Biochemist: The target is a DUF3781 domain-containing protein from Chryseobacterium, and the binder is an antibody Fv.

Target: MKKNSNTSPELIALTGKTKKEIISILGNKYSENPEGSMIYATRIFFTTKKMFIIFNDHDIVEIVYTE

Starting design: VH: QVQLVQSGAEVKKPGASVKVSCKASGYKRSLPFINWVRQAPGQGLEWMGWILPSVGPTYYAQKVQGRVTMTADTSTSTAYMDLRSLRSDDTAVYYCARGRVRNGGFSLDVWGQGTTVTVSS VL: DIVMTQTPLSLSVTPGQPASISCKSSQSLLNVVGVNALYWYLQKPGQPPQLLIYEASNRASGVPDRFSGSGSGTDFTLKISRVEAEDVGIYYCMQSLQMPATFGQGTKVEIK

Predicted structure:
Amino acid sequence: MKKNSNTSPELIALTGKTKKEIISILGNKYSENPEGSMIYATRIFFTTKKMFIIFNDHDIVEIVYTE
Amino acid sequence: QVQLVQSGAEVKKPGASVKVSCKASGYKRSLPFINWVRQAPGQGLEWMGWILPSVGPTYYAQKVQGRVTMTADTSTSTAYMDLRSLRSDDTAVYYCARGRVRNGGFSLDVWGQGTTVTVSS
Amino acid sequence: DIVMTQTPLSLSVTPGQPASISCKSSQSLLNVVGVNALYWYLQKPGQPPQLLIYEASNRASGVPDRFSGSGSGTDFTLKISRVEAEDVGIYYCMQSLQMPATFGQGTKVEIK
């Protein structure tokens, strides 16, 4: 079942950061969608888990969503 | 200043569908975090669900689960709420609202003007 | 679902007098970072709702300082220190700690 965004202290701590700060924390192995959201994917056994880093209109992370 | 402008009023018969649009302007990105809220005549506010337009995930309130689809067209900065198999108790004003996420919760800080949907035989 | 209960459901106030509205949640709204996911809205006659208070106690931009929110956990209060004619409408509390987001039933405020 998908977890709601910004529900853990670790995910909440990523909000308020810039793209550069996210790259410093999570690394540069991400993809982007056309809106500029960052997608980090992690392989757990045979399952891929995705973390989406979603920016507001001030280029600050507002939502961190995991599926 | 973010503004949300909704499509006009609709009159439908039971069993039909309605698709309400919500166009965002004044937002640097194409669409913000969009929530849908409805209000039956003389009644309170009822949250229906949200969409994260940049990534596509949705969450629907259980009362409308299976009958609602929330979508976004980023090229036109427009969100949509499609409600199917309409019943008379779906008669309401439907609002889109921007969710502003902070500290693990969200407020609804910008609202569209509302779209009246009347379902009658 | 978290049930939000407002009292009173209707309130008649003499202009210039204070008003107080209670909102109680069926579960604590205090989240893991110590913030209450509780919000207040005003719906003036014929208008969409507008945000007044976020995170229990912070006024939204442009909201007069006669509006204040307080409380934590399950018990929250909205106060209007001196009610004005433009404050007429229906006040709602909302939680967004857990999905589905839920509203209180509303409190209608009138001038008598």
């Amino acid at each position: 079942m998908k977890k709601n965004s910004n529900t853990s202290p670790e995910l909440i701590a990523l909000t308020g950061k810039t793209k550069k700060e996210i790259i410093s924390i999570l690394g540069n192995k991400y993809s982007e969608n056309p809106e500029g959201s960052m997608i980090y994917a992690t392989r757990i056994f045979f399952t891929t888990k995705k973390m989406f880093i979603i920016f507001n209109d001030h280029d600050i992370v507002e939502i961190v969503y995991t599926e | 200043q973010v503004q949300l402008v909704q499509s006009g009023a609709e009159v439908k018969k039971p069993g039909a569908s309605v698709k309400v649009s919500c166009k965002a302007s004044g937002y640097k990105r194409s669409l913000p975090f969009i929530n849908w809220v409805r209000q039956a005549p003389g009644q309170g506010l009822e949250w229906m669900g949200w969409i994260l337009p940049s990534v596509g995930p949705t969450y629907y309130a259980q009362k409308v689960q299976g009958r609602v689809t929330m979508t976004a067209d980023t090229s036109t900065s427009t969100a949509y709420m499609d409600l199917r198999s309409l019943r008379s108790d779906d008669t309401a004003v439907y609002y889109c609202a921007r969710g502003r996420v902070r500290n693990g919760g969200f407020s609804l800080d910008v609202w569209g003007q509302g779209t009246t949907v009347t379902v009658s035989s | 679902d978290i049930v939000m209960t407002q009292t009173p459901l209707s309130l008649s106030v003499t202009p210039g007098q204070p008003a107080s509205i209670s909102c109680k949640s069926s579960q604590s709204l205090l989240n893991v970072v110590g913030v209450n996911a509780l919000y207040w809205y005003l719906q003036k006659p014929g208008q969409p709702p507008q945000l007044l208070i976020y995170e229990a106690s912070n006024r939204a931009s442009g909201v007069p300082d006669r509006f204040s929110g307080s409380g934590s956990g399950t018990d929250f209060t909205l106060k209007i220190s001196r009610v004005e004619a433009e404050d007429v409408g229906i006040y709602y509390c909302m939680q967004s700690l857990q999905m589905p987001a839920t509203f209180g039933q509303g409190t209608k405020v009138e001038i008598k």

What is the site like?

Structural biologist: Target strands present F52, I54, I63 and Y65, bordered by acidic E35, D57, D59, E62 and E67, while a helix supplies P9 and I12. Numbering is sequential along each chain. Every structure and binding outcome here is a prediction, with no measurement behind it.

Biochemist: Taking the start as our reference, does heavy P57K retain, exceed or fall short of its binding?

Structural biologist: It falls far short in the prediction. The CDR-H2 proline rests against target Y65, whereas the lysine variant cannot be placed reliably, leaving the cause unclear.

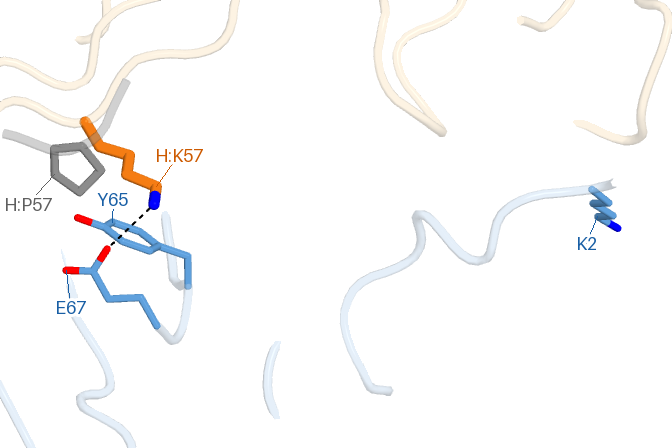
Heavy P57K near target K2, Y65 and E67, with the old side chain gray, the new one orange and target residues blue. Each close-up shows one of several predicted models, with close polar atoms joined by dashes; the text follows the consensus of the predictions, so the two can differ.

Biochemist: True or false: heavy R29H and the reference bind about equally?

Structural biologist: False; predicted binding is far worse. This CDR-H1 arginine hydrogen-bonds to the backbone of target E35, F55 and N56 and forms a salt bridge with target D59. Histidine yields no dependable pose, perhaps because it is shorter and mostly uncharged.

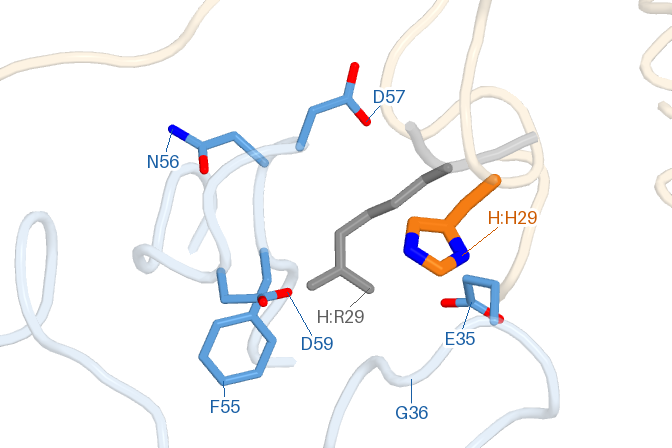
Heavy R29H with target E35, F55, N56 and D59.

Biochemist: Where does heavy L31V land relative to the reference?

Structural biologist: Far below it, as computed. The leucine has no consistent target contact, yet the variant lacks a convincing pose. Contacts don't explain this, though leucine may support the shape of CDR-H1.

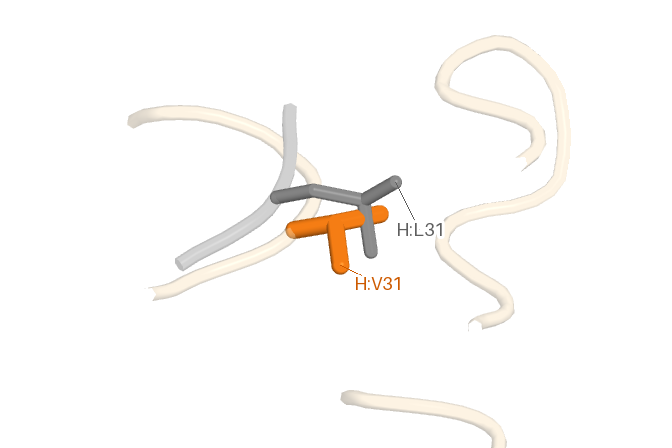
Heavy L31V, with no target residue near enough to draw.

Biochemist: Should I expect heavy V55I to leave binding intact, or alter it?

Structural biologist: Expect it to improve. In CDR-H2, valine lies against target F52 and I54. Isoleucine keeps both and also reaches target Y65, so its extra carbon probably fills out this hydrophobic patch. This becomes the reference.

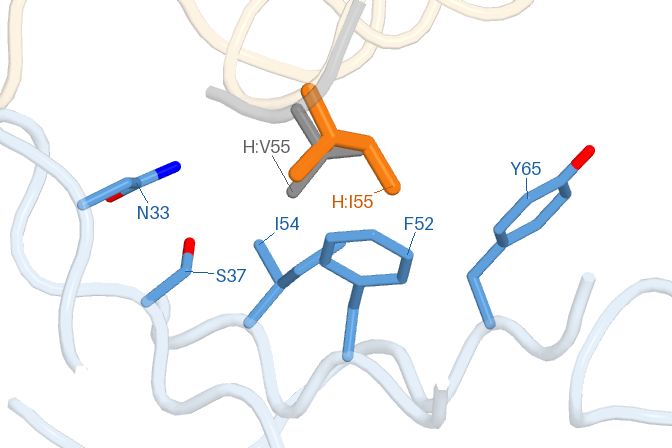
Heavy V55I with target F52, I54 and Y65.

Biochemist: Do heavy L52F and I55W together improve complementarity?

Structural biologist: No, predicted binding worsens sharply. Both CDR-H2 residues already nestle against target I54 and Y65, and the aromatic pair gives no trustworthy pose. Crowding is plausible, but neither change can be blamed individually.

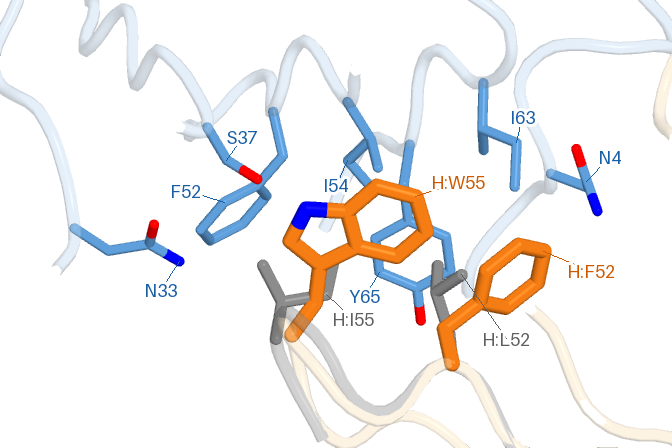
Heavy L52F and I55W laid onto the earlier design's pose, with target F52, I54, I63 and Y65.

Biochemist: With heavy I55 in place, does heavy P57K retain, exceed or fall short of the reference's binding?

Structural biologist: It exceeds it in this round's prediction. Lysine keeps proline's contact with target Y65, adds target F52 and forms a salt bridge with target E67. Elsewhere, heavy W50 meets target Y65, heavy T74 hydrogen-bonds to target E35, and light Q98 meets target S5. The same change fared badly alongside heavy V55, so its benefit seems to depend on the neighboring packing. It joins the reference.

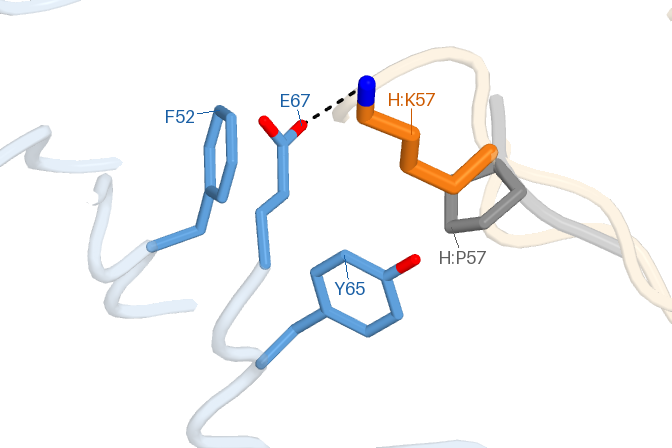
Heavy P57K with target F52, Y65 and E67.

Biochemist: True or false: heavy Y27R binds about as well as the reference?

Structural biologist: False; it is predicted to bind far worse. The CDR-H1 tyrosine leans on target D57, and with arginine no reliable pose emerges. A nearby acid is apparently not enough to make a positive charge useful.

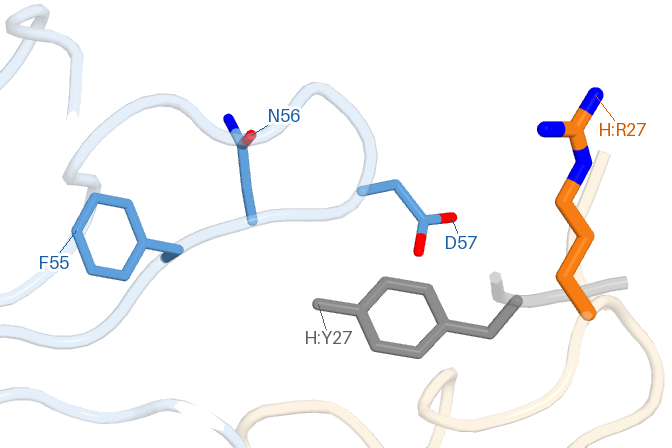
Heavy Y27R laid onto the earlier design's pose, with target F55, N56 and D57.

Biochemist: Where does heavy N103I land?

Structural biologist: Far below the reference in predicted binding. The CDR-H3 asparagine only grazes target I12. Isoleucine sits more fully against it, while light Q98 loses target S5. That exchange hardly explains so large a drop.

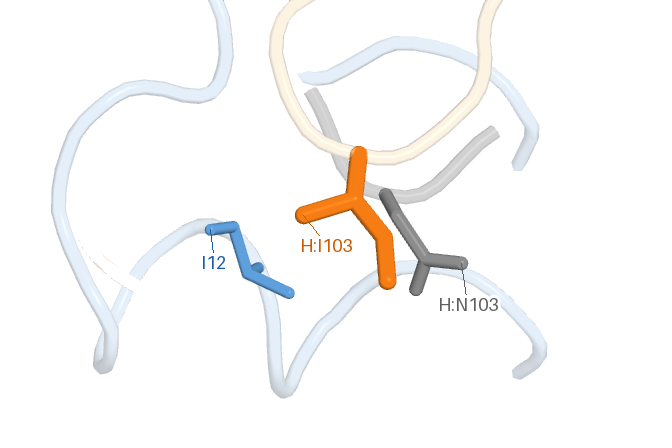
Heavy N103I with target I12.

Biochemist: Should I expect heavy S30Y with light L97S to leave binding intact, or alter it?

Structural biologist: Expect it to worsen. Heavy S30 hydrogen-bonds to target E35. Tyrosine instead spreads over target E35, G36, I54 and F55 and bonds to the backbone of target S37 and F55. Heavy R29 loses its bonds to target E35 and F55, and heavy Y27 loses target D57, suggesting that the ring displaces its neighbors. In CDR-L3, serine gives up leucine's faint touch on target S5. Either change could contribute.

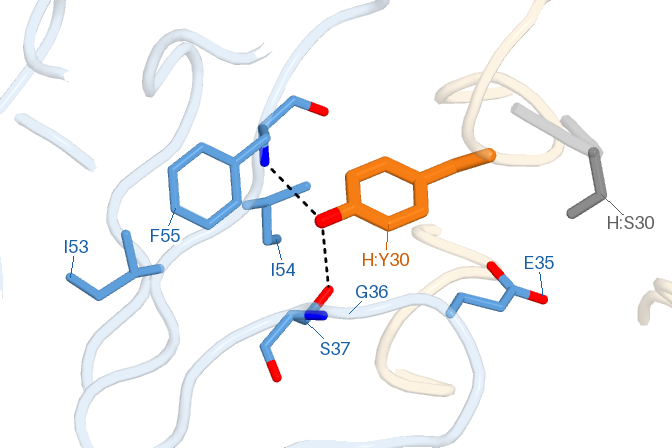
Heavy S30Y with target E35, G36, S37, I54 and F55.

Biochemist: Do heavy F33L and L52I improve complementarity?

Structural biologist: Yes, modelled binding improves. In CDR-H1, leucine keeps phenylalanine's contact with target I63. Heavy L52 meets only target Y65 in the reference, whereas isoleucine spans target I54, I63 and Y65, perhaps because its branching suits the strand surface. Heavy Y27 and R29 gain contact with target N56, although the arginine loses backbone bonds to target E35 and F55. This round cannot divide the credit, and both changes carry forward.

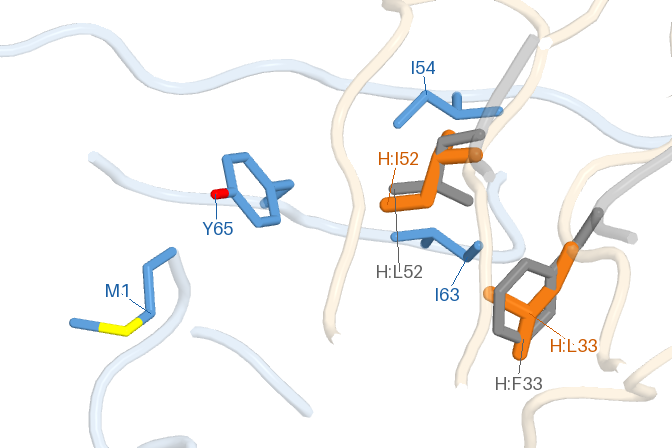
Heavy F33L and L52I with target I54, I63 and Y65.

Biochemist: Does heavy Y59D with light V32I retain, exceed or fall short of the reference's binding?

Structural biologist: It falls short, as computed. Heavy position 59, in CDR-H2, trades target M1 for K2, while light position 32, in CDR-L1, stays against target P9. Salt bridges appear from heavy K28 to target D59 and from heavy R98 and R100 to target D57. However, heavy Y27 and P32 lose target N56, and the proline also loses target E62. The added charge pairs seemingly don't compensate.

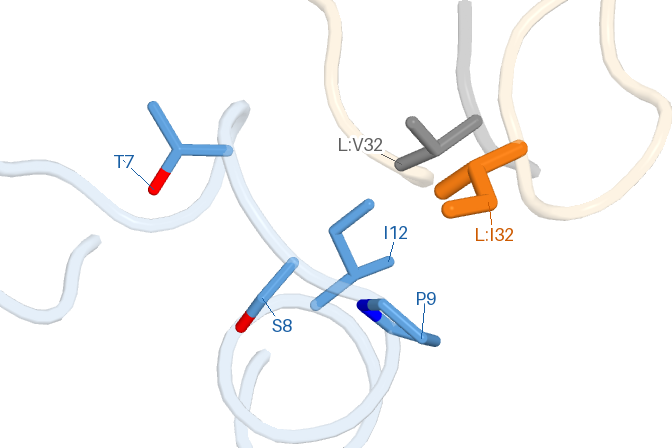
Light V32I with target P9 and I12.

Biochemist: True or false: heavy S54G and the reference bind about equally?

Structural biologist: False; predicted binding is worse. The CDR-H2 serine hydrogen-bonds to target S37, bonds through its backbone to target N33, and rests on target E35. Glycine merely brushes that glutamate, which also loses its bond to heavy S30. Heavy R29 regains backbone bonds, but the missing hydroxyl and a looser loop probably matter more.

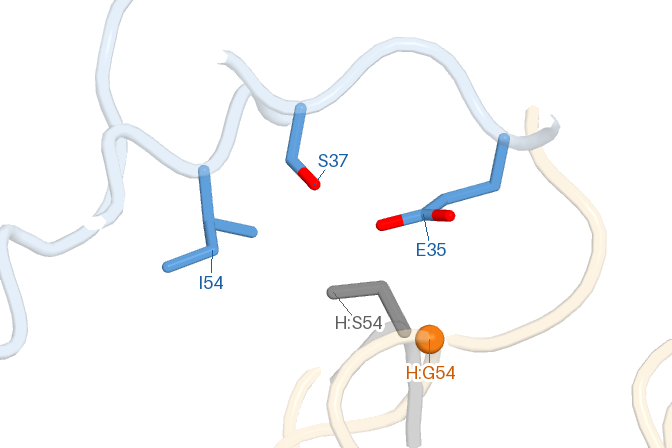
Heavy S54G with target E35, S37 and I54.

Biochemist: Where does heavy P32R with heavy Y59F land?

Structural biologist: Below the reference, by prediction. The CDR-H1 proline fits against target N56, E62 and I63. Arginine forms salt bridges with target D57 and E62 but gives up I63, and heavy Y27 loses target N56 and D57. Phenylalanine replaces tyrosine's contact on target M1 with a glancing one on K3. Lost packing may outweigh the salt bridges, though neither change is isolated.

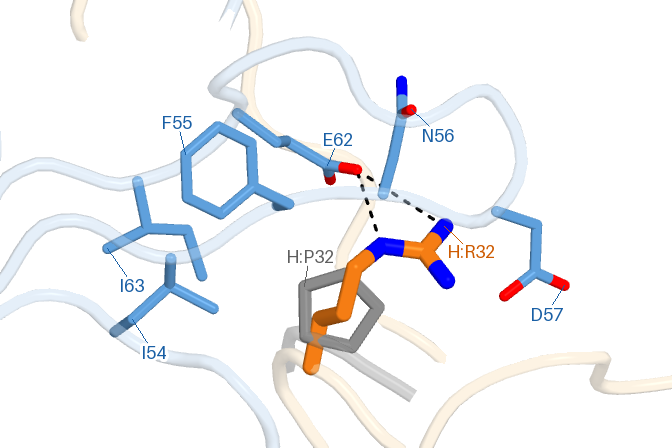
Heavy P32R with target N56, D57, E62 and I63.

Biochemist: Should I expect heavy I52L to leave binding intact, or alter it?

Structural biologist: Expect it to worsen greatly. Leucine keeps target I54 and I63 but loses Y65, and heavy Y27 and P32 lose target N56. This reversal isolates heavy position 52: with heavy L33 present, side-chain shape appears to matter even at identical size.

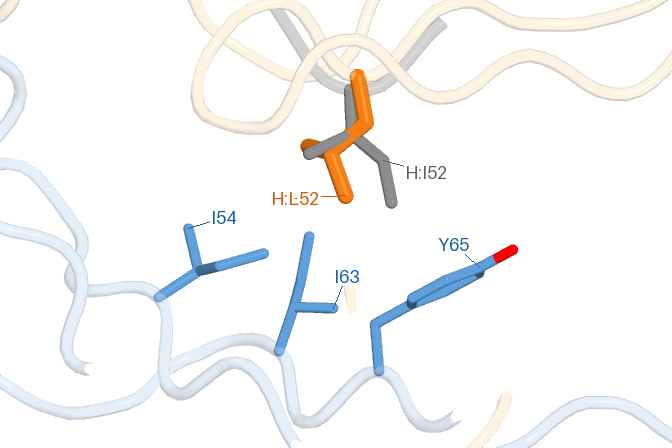
Heavy I52L with target I54, I63 and Y65.

Biochemist: Do heavy I52V and I55E improve complementarity?

Structural biologist: No, computed binding is far worse. The isoleucines together cover target F52, I54, I63 and Y65, while the variant finds no credible pose. Valine may leave a gap, and glutamate may bring charge onto a nonpolar surface, but their effects cannot be separated.

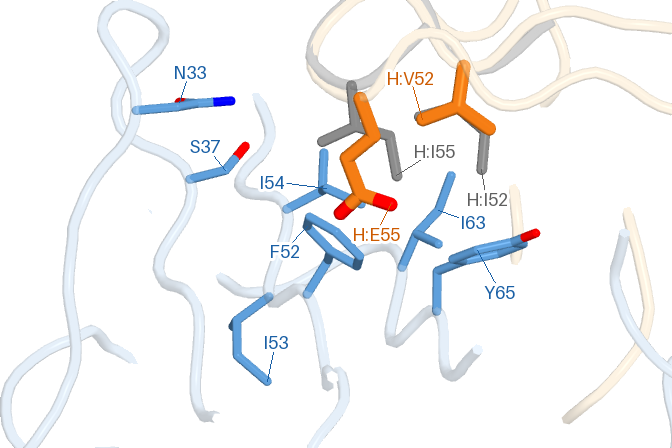
Heavy I52V and I55E laid onto the earlier design's pose, with target F52, I54, I63 and Y65.

Biochemist: Which design ranks highest overall?

Structural biologist: The one carrying heavy F33L, L52I, V55I and P57K. Its predicted binding is far better than the start's, and its interface is confidently modelled.

Final design: VH: QVQLVQSGAEVKKPGASVKVSCKASGYKRSLPLINWVRQAPGQGLEWMGWIIPSIGKTYYAQKVQGRVTMTADTSTSTAYMDLRSLRSDDTAVYYCARGRVRNGGFSLDVWGQGTTVTVSS VL: DIVMTQTPLSLSVTPGQPASISCKSSQSLLNVVGVNALYWYLQKPGQPPQLLIYEASNRASGVPDRFSGSGSGTDFTLKISRVEAEDVGIYYCMQSLQMPATFGQGTKVEIK

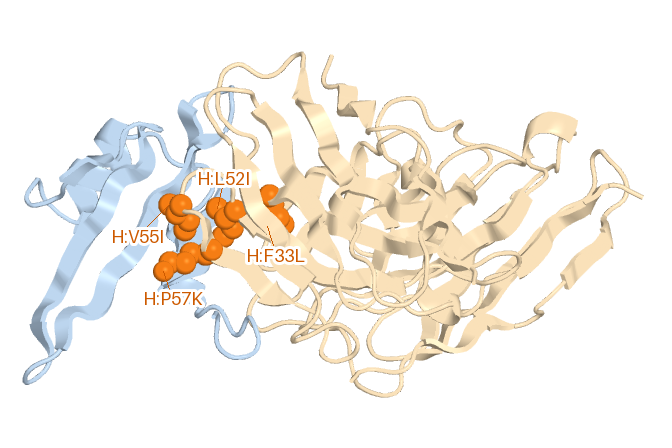
The whole final complex, target pale blue and binder pale orange, with side chains that differ from the start as orange spheres.

Biochemist: What does this target want from a binder?

Structural biologist: The predictions favor isoleucines at heavy 52 and 55 over the hydrophobic strands, with heavy L33 and V101 against target I63. Given heavy I55, they favor lysine at heavy 57, reaching target E67. Around that core, they favor keeping heavy Y27 and P32 for packing, heavy R29 for its backbone bonding and salt bridge, and small hydroxyl side chains at heavy 30 and 54. Light V32 and V33 supply hydrophobic contact with the target helix.

They disfavor replacing heavy L31 or N103 with the branched residues tried, despite how little those positions touch the target. They also disfavor paired aromatics at heavy 52 and 55, shrinking and charging that pair, and gaining salt bridges at the cost of existing packing.